# Redesigning a nanobody against an Alteromonas DUF3224 protein

The target is a DUF3224 domain-containing protein from Alteromonas.

Target sequence: MKKIVGEFDVELNPVEPTFMADDDNTVNRMTISKTYKGELSASGKGEMLSVVTPVQGSAGYVAMEIIKGSVEGKTGAFVVQHSGIMGPSGEALNIPIIPNSGSGELSGIVGSMQIKVNNGKHYYELEYGLQEPD

Starting nanobody, numbered sequentially along the chain: QVQLQESGGGLVQAGGSLRLSCAASGSDVSSAFMTWYRQAPGKQREWVATMMPNGKTHYASSVEGRFTLSRDNAKNTVYLQMNSLKPEDTAVYYCNLIRNLVSYWGQGTQVTVSS

Backbone model:
């Protein structure tokens, strides 16, 4: 497994949700548009469904994101699934690569991503490998 | 504490216009997602429009082209300009602010569109 790091730009655009909560929880649905820079040089497109609670820092989201471009010079696409729960005592964020979602030179890609925000900048860390075909 | 106060609701004939205001205190509207929702009696709450912190706006298909969001950062206020109003727009309109994973709601303002 190899690990690469870099920056990305992200835009989250609201879209009409198909359901709402009856209480003070706030349901959001957003499109995701990302530009990954560095050794992952790619675009990301997807959607996020989230709930923000009335308690500060307490929220959750799921998303699907298709990433298309190059990983260390290998060109193709792959899909990641986001699952995040944030609370006052911390956060749990998982962004695995969906098995068998790789195409092109990224066929057989496996791994996971981490993201961090520092001073308004977004950073990724992609840990990945390429599995041989069966 | 973040507080939101809606105003500008009222009774208007179909085809008319209203401008709703959402005045915020305790948080800058320019650093938040500012959303209008509406709820008619016996119906589920409905998303109307959102202004992102960067000023971009997004609208539900039922209001796009008729409603316009704007904001005045000096007054810390978001406006919903509602044109070509229809009886179907009758609802209580709520302002919502989300910042740093916290959601705040106003008390709502009634809009009634008569035919």
């Amino acid at each position: 497994m190899k690990k690469i790091v870099g920056e990305f730009d992200v835009e989250l655009n609201p879209v009409e949700p198909t359901f709402m909560a009856d209480d003070d929880n706030t349901v959001n649905r957003m499109t995701i548009s990302k530009t990954y820079k560095g050794e992952l040089s790619a675009s990301g497109k997807g959607e996020m469904l989230s709930v923000v609670t009335p308690v500060q820092g307490s929220a959750g989201y799921v998303a699907m994101e298709i990433i298309k471009g190059s990983v260390e010079g290998k060109t193709g696409a792959f899909v990641v699934q986001h699952s995040g729960i944030m609370g006052p005592s911390g956060e749990a964020l998982n962004i695995p690569i969906i098995p068998n979602s790789g195409s092109g030179e990224l066929s057989g890609i496996v791994g996971s991503m981490q993201i961090k925000v520092n001073n308004g900048k977004h950073y990724y860390e992609l840990e990945y490998g390429l599995q041989e075909p069966d | 504490q973040v507080q939101l106060q809606e105003s500008g609701g009222g009774l208007v004939q179909a085809g008319g216009s209203l401008r709703l205001s959402c005045a915020a205190s305790g948080s800058d509207v320019s650093s938040a997602f500012m959303t209008w929702y509406r709820q008619a009696p016996g119906k589920q709450r409905e998303w109307v429009a959102t202004m992102m912190p960067n000023g971009k706006t997004h609208y539900a298909s039922s209001v796009e082209g008729r409603f316009t969001l704007s904001r005045d950062n000096a007054k810390n206020t978001v406006y919903l300009q509602m044109n070509s109003l229809k009886p179907e727009d009758t609802a209580v309109y709520y302002c919502n602010l989300i910042r740093n994973l916290v959601s705040y709601w106003g008390q709502g303002t009634q809009v009634t569109v008569s035919s």

All structures and binding effects described here come from a computational model, not from experiments.

## F33V/L101D

The binder's Phe33, in CDR1, rests against target Met30. Its Leu101, in CDR3, touches target Gly57, Ala59 and Met86 and shares a backbone hydrogen bond with that glycine. What happens with valine and aspartate in their places?

The variant is less likely to bind, by the model, so the starting design remains the baseline. No reliable pose emerges, but both replacements remove nonpolar surface, and aspartate probably sits poorly among greasy neighbors.

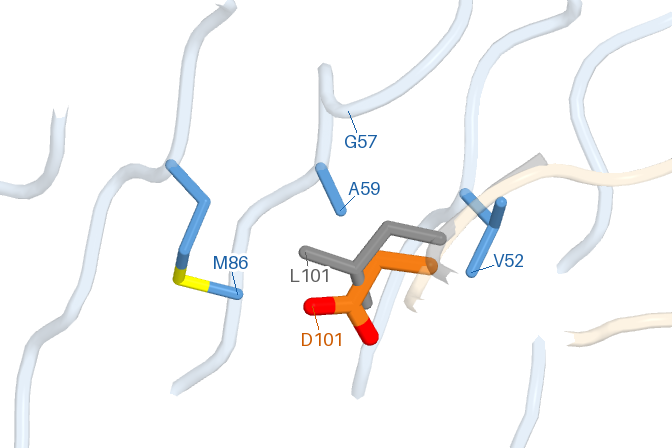
L101D near target Val52, Gly57, Ala59 and Met86, with the old side chain gray, the new one orange and target residues blue. In every panel, a dashed line is a polar contact in that particular model; the text goes by what most predictions agree on, which may be fewer bonds.

## T50K/S103H

Binder Thr50, in CDR2, lies against target Pro14, while Ser103, in CDR3, hydrogen-bonds to target Thr26. How do lysine and histidine fare here?

They are predicted to impair binding severely and are dropped. The model cannot place this variant with confidence. Both side chains grow, so crowding is one possible cause.

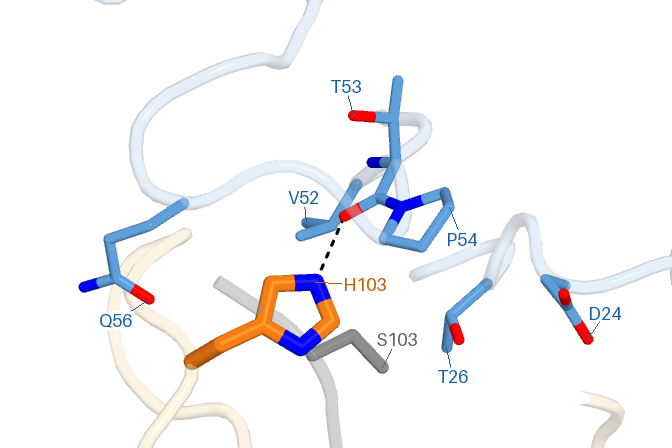
S103H beside target Asp24, Thr26, Val52 and Thr53.

## V102R/S103N

In CDR3, Val102 touches target Gln56, next to the hydrogen bond from binder Ser103 to target Thr26. What do arginine and asparagine do?

The calculation favors the pair, which becomes the baseline. Arg102 lies along target Pro54, Val55 and Gln56 and hydrogen-bonds to the Pro54 backbone. Asn103 rests on target Thr26 and bonds to the backbone of Asp24, Val52 and Thr53, while its own backbone also pairs with Thr53. The binder's framework Arg45 gains bonds to the backbone of target Ala21 and Asp22. These target loops appear to offer free backbone groups that polar side chains can satisfy.

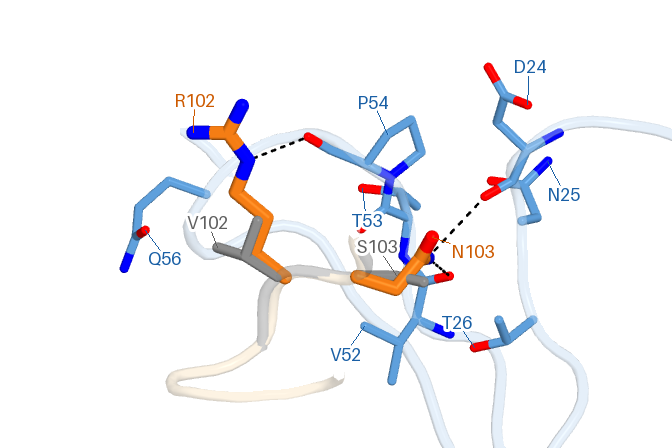
V102R/S103N among target Asp24, Thr26, Val52, Thr53, Pro54 and Gln56.

## R102H/N103S

Binder Arg102 and Asn103 now grip the target backbone around Pro54 and Asp24. What if they become histidine and the original serine?

Predicted binding is about the same, and the baseline stays. His102 keeps the bond to target Pro54 and the contact with Gln56, while Ser103 trades the asparagine's network for a bond to target Thr26. This variant differs from the start only at position 102, suggesting that a hydrogen-bonding side chain there can supply much of the earlier gain.

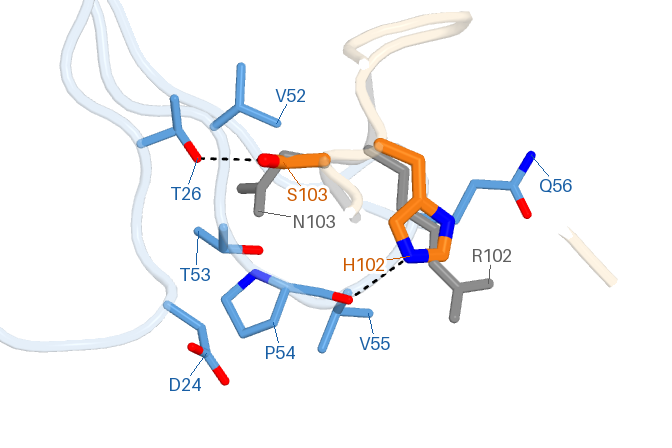
R102H/N103S with target Asp24, Thr26, Pro54, Val55 and Gln56.

## K56H/L101S

Lys56, in CDR2, forms a salt bridge with target Glu11, and binder Leu101 covers the patch around target Met86. Can histidine and serine take over?

This pair is expected to hurt badly and is set aside. There is no dependable pose to inspect. Histidine is mostly uncharged at neutral pH and serine is small and polar, so the salt bridge and the hydrophobic contact may both suffer.

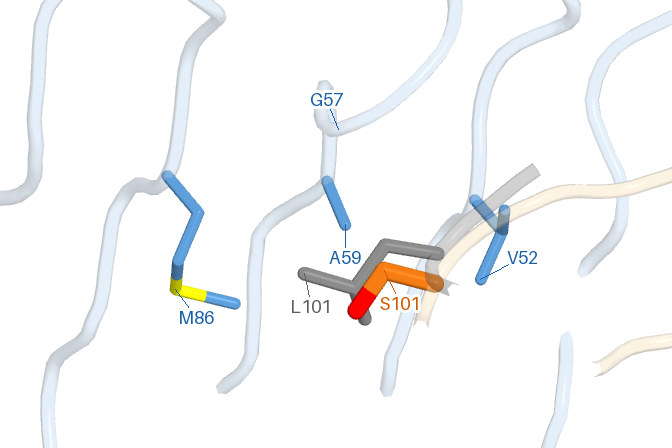
L101S facing target Val52, Gly57, Ala59 and Met86.

## S31L/H58F

Ser31, in CDR1, has no steady contact with the target. His58, in CDR2, sits against target Asn13 and Pro14 and hydrogen-bonds to the proline's backbone. How does the model respond to leucine and phenylalanine?

It predicts improved binding, and both replacements are carried forward. Phe58 touches the same target residues without the hydrogen bond, Leu31 still makes no lasting contact, and binder Phe33 loses a contact with target Pro14. A nonpolar aromatic ring often stacks well on proline, which is a plausible explanation, although Leu31 may contribute too.

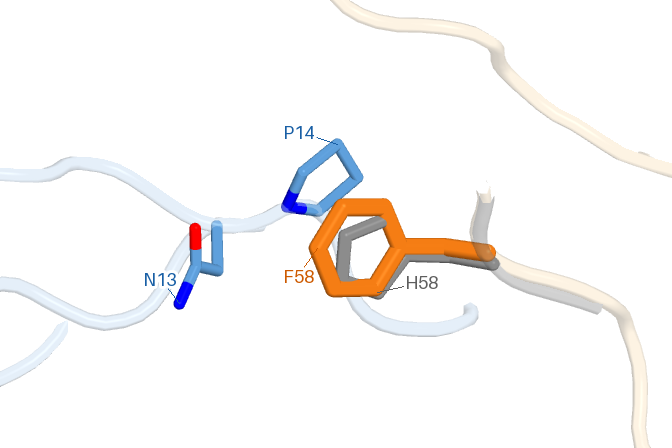
H58F next to target Asn13 and Pro14.

## F58Y/R102L

Binder Phe58 covers target Asn13 and Pro14, and binder Arg102 follows the target loop from Pro54 to Gln56. What comes of tyrosine at the first site and leucine at the second?

The calculation strongly disfavors them, leaving the baseline unchanged. Tyr58 keeps the ring's contacts and adds a hydrogen bond to target Asn13. Leu102, however, touches only target Gln56, and binder Asn103 loses its backbone pairing with target Thr53. The likelier problem is leucine, whose side chain cannot hydrogen-bond to the loop.

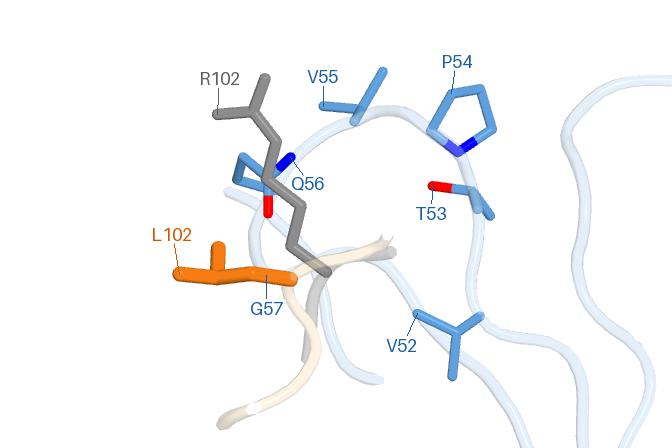
R102L along the target stretch from Val52 to Gly57.

## N103R/Y104R

In CDR3, Asn103 links the target backbone at Asp24, Val52 and Thr53, while Tyr104 only grazes target Gln56. What does arginine do at both positions?

By the model, binding becomes far less likely, and neither is kept. Arg103 bonds to the backbone of target Asp24 and touches Pro54 but gives up Val52 and Thr53. Arg104 finds no stable partner, and binder Arg102 shifts from target Pro54 and Val55 to a bond with Gln56. Three consecutive arginines may crowd or repel one another.

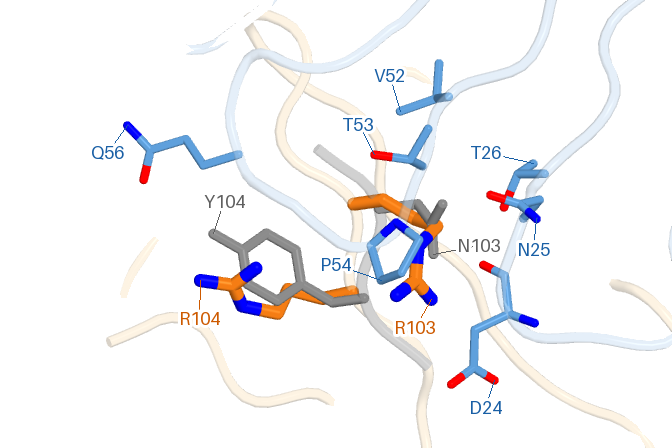
N103R/Y104R near target Asp24, Val52, Thr53, Pro54 and Gln56.

## I98Y/N103L

Ile98, in CDR3, nestles against target Thr26 and Val52, where binder Asn103 also sits. How do tyrosine and leucine suit this site?

A large loss of binding is predicted, so the baseline holds. Tyr98 retains only target Val52. Leu103 touches target Thr26 and Val52 and bonds through its backbone to Gln56, but the asparagine's network disappears, as does binder Arg102's hold on target Pro54. Nonpolar contact seems a poor substitute for those bonds, though the bulky tyrosine could share the blame.

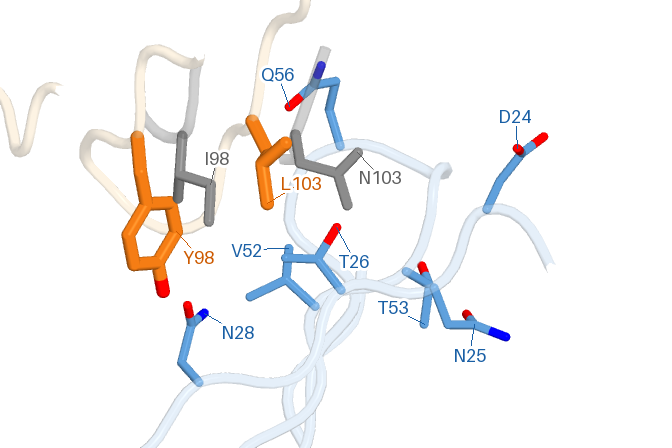
I98Y/N103L with target Asp24, Thr26, Val52, Thr53 and Gln56.

## N100G/R102V

The backbone of Asn100, in CDR3, bonds to target Gln56, and binder Arg102 bonds to target Pro54. What follows from glycine at 100 and a return to valine at 102?

The combination is expected to hurt greatly and is discarded. Gly100 has no consistent contact, and Val102 reaches only target Gln56. Binder Ile98 also loses target Val52, and binder Asn103 its bond to target Asp24. This again suggests that position 102 needs a hydrogen-bond donor, while glycine may loosen CDR3.

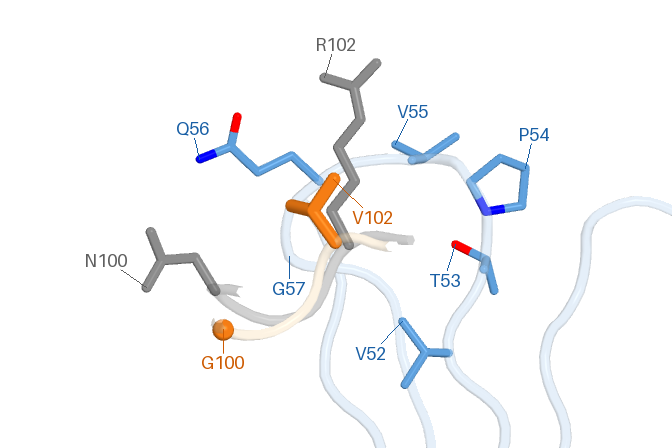
N100G/R102V beside target Pro54, Val55, Gln56 and Gly57.

## M52W/K56R

In CDR2, Met52 touches target Pro14 and Lys56 pairs with target Glu11. How are tryptophan and arginine received?

The variant is heavily disfavored by the calculation and goes no further. With no trustworthy pose, contacts cannot explain why. Arginine preserves the positive charge, so added bulk or altered geometry is a reasonable guess.

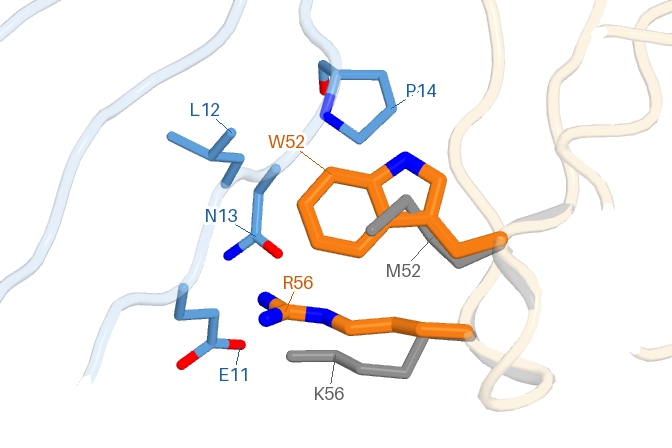
M52W/K56R laid onto the baseline's pose, with target Glu11, Leu12, Asn13 and Pro14.

## F58N/L101Y

Binder Phe58 lies over target Asn13 and Pro14, and binder Leu101 meets target Gly57 and Met86. What if the first becomes asparagine and the second tyrosine?

The model finds this variant much less likely to bind, and the baseline stands. Its placement is uncertain. Asparagine removes the ring that covered the proline, and tyrosine may fit the leucine's site awkwardly.

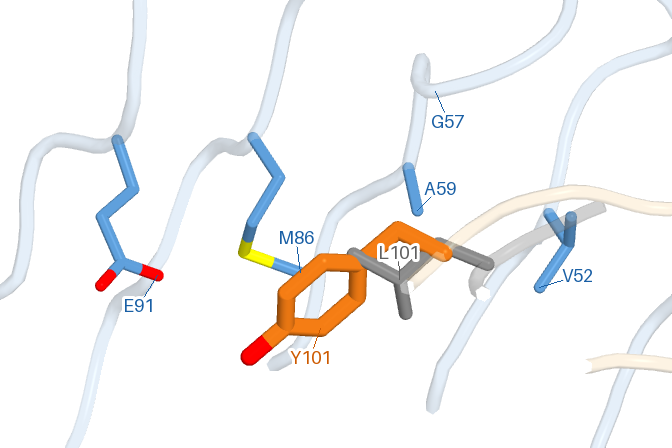
L101Y among target Val52, Gly57, Ala59, Met86 and Glu91.

## K56Y/N96Y

Binder Lys56 supplies the salt bridge to target Glu11, while Asn96, in CDR3, just brushes target Thr26. What is the effect of tyrosine at each?

The pair is predicted to impair binding sharply and is not adopted. No convincing pose is found. Tyrosine cannot replace the lysine's charge, which may matter, and a large ring at the base of CDR3 could also disturb that loop.

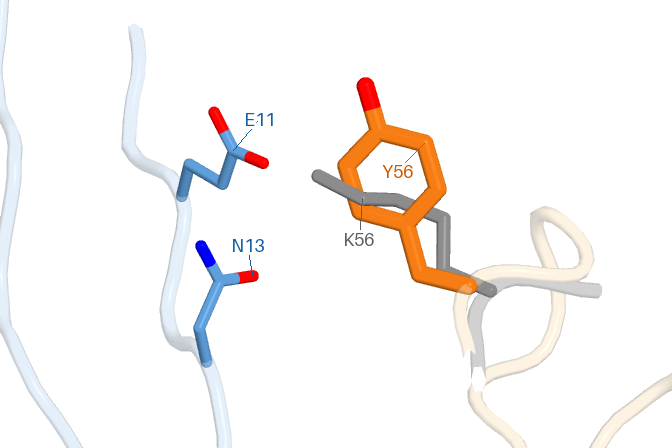
K56Y overlaid on the baseline's pose, near target Glu11 and Asn13.

## F33M/T57A

Binder Phe33 leans on target Met30, whereas Thr57, in CDR2, makes no persistent contact. What do methionine and alanine bring?

They are expected to help, and both join the baseline. Met33 still touches target Met30, and Ala57 remains without a steady partner, so the contacts do not explain the gain. Flexible methionine might fit more comfortably, or alanine might subtly reshape CDR2.

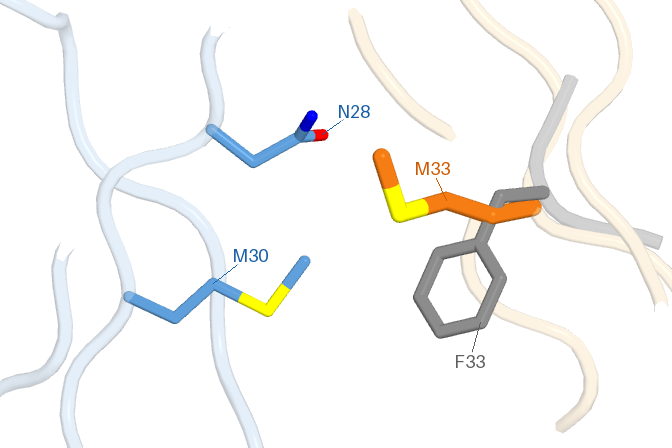
F33M beside target Asn28 and Met30.

## F58P/L101Y

The binder's Phe58 contacts target Asn13 and Pro14, and its Leu101 contacts target Gly57 and Met86. How does proline at 58 work alongside tyrosine at 101?

The calculation disfavors this by a wide margin, so the baseline is retained. Pro58 touches only target Pro14. Tyr101 preserves the leucine's contacts and adds target Ala59, but binder Asn100 and Arg102 lose their bonds to target Gln56 and Pro54. Losing the aromatic ring at 58 and nudging CDR3 could both be costly.

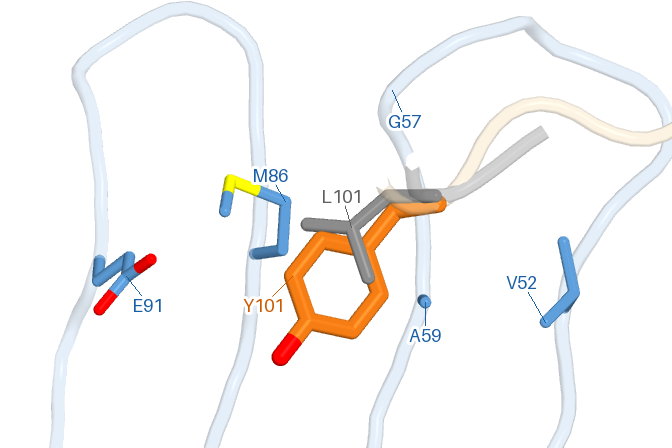
L101Y with target Gly57, Ala59, Met86 and Glu91.

## T50N/N103S

Binder Thr50 adjoins target Pro14, and binder Asn103 bridges the target backbone at Asp24, Val52 and Thr53. What changes with asparagine at 50 and serine at 103?

Binding is less likely, by the model, and the variant is left behind. Asn50 still meets target Pro14, while Ser103 keeps only the backbone pairing with target Thr53. The lost bonds may count, but serine was tolerated alongside binder His102, so a more polar neighbor for the proline may also be responsible.

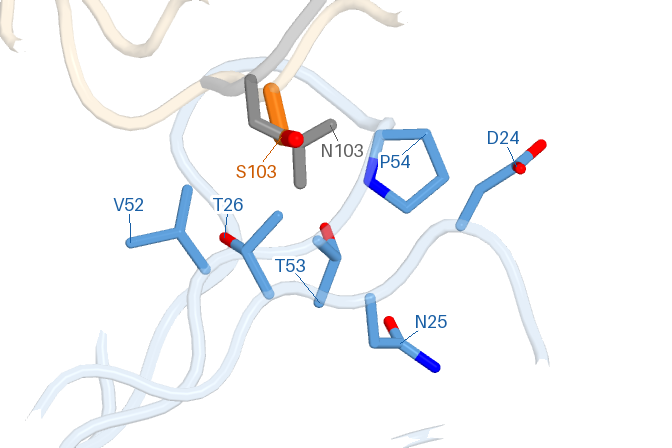
N103S near target Asp24, Thr26, Val52 and Thr53.

## N54D/F58L

In CDR2, Asn54 has only a glancing contact with target Glu11, and Phe58 spans target Asn13 and Pro14. Where do aspartate and leucine lead?

They are expected to hurt substantially and are rejected. Asp54 has no stable contact, and Leu58 keeps target Pro14 but loses Asn13. Leucine probably covers this surface less well than a flat ring, and aspartate may be repelled by target Glu11.

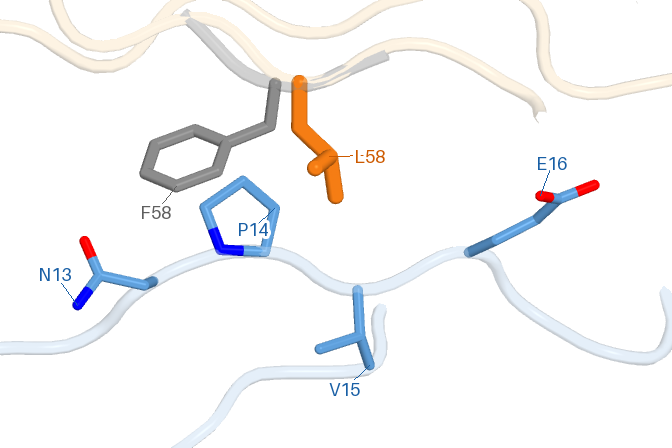
F58L alongside target Asn13, Pro14, Val15 and Glu16.

## The resulting design: S31L/F33M/T57A/H58F/V102R/S103N

The best design carries these six replacements. By the model, it is far more likely to bind than the starting nanobody, and its interface is predicted with confidence.

Final sequence: QVQLQESGGGLVQAGGSLRLSCAASGSDVSLAMMTWYRQAPGKQREWVATMMPNGKAFYASSVEGRFTLSRDNAKNTVYLQMNSLKPEDTAVYYCNLIRNLRNYWGQGTQVTVSS

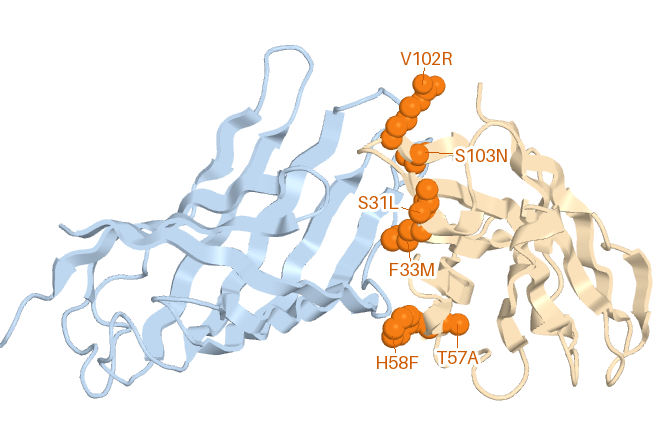
The whole final complex, with the target pale blue, the binder pale orange and side chains that differ from the start as orange spheres.

## What this target wants from a binder

The predictions favor a CDR3 that hydrogen-bonds to the target's backbone. Binder position 102 does best with a donor, arginine or histidine, reaching target Pro54. Asparagine at 103 links target Asp24, Val52 and Thr53, although serine is tolerated beside His102. Around these, the favored designs keep aliphatic side chains: Ile98 against target Thr26 and Val52, and Leu101 against target Gly57 and Met86.

Elsewhere on the binder, they favor Phe58 over target Asn13 and Pro14, Thr50 and Met52 beside that proline, Lys56 opposite target Glu11, and a sizable hydrophobic residue such as Met33 on target Met30. Framework contacts, never varied here, complete the modelled interface, including Trp47 on target Val15 to Pro17, Tyr37 on target Met20, and Arg45 and Trp105 along the target loop from Ala21 to Asp24.

The calculations argue against aliphatic residues at binder position 102, bulky ones at 103, polar or aromatic ones at 101, and giving up Lys56 or the aromatic ring at 58. Because the replacements came in pairs, these preferences are inferences, strongest where several variants agree.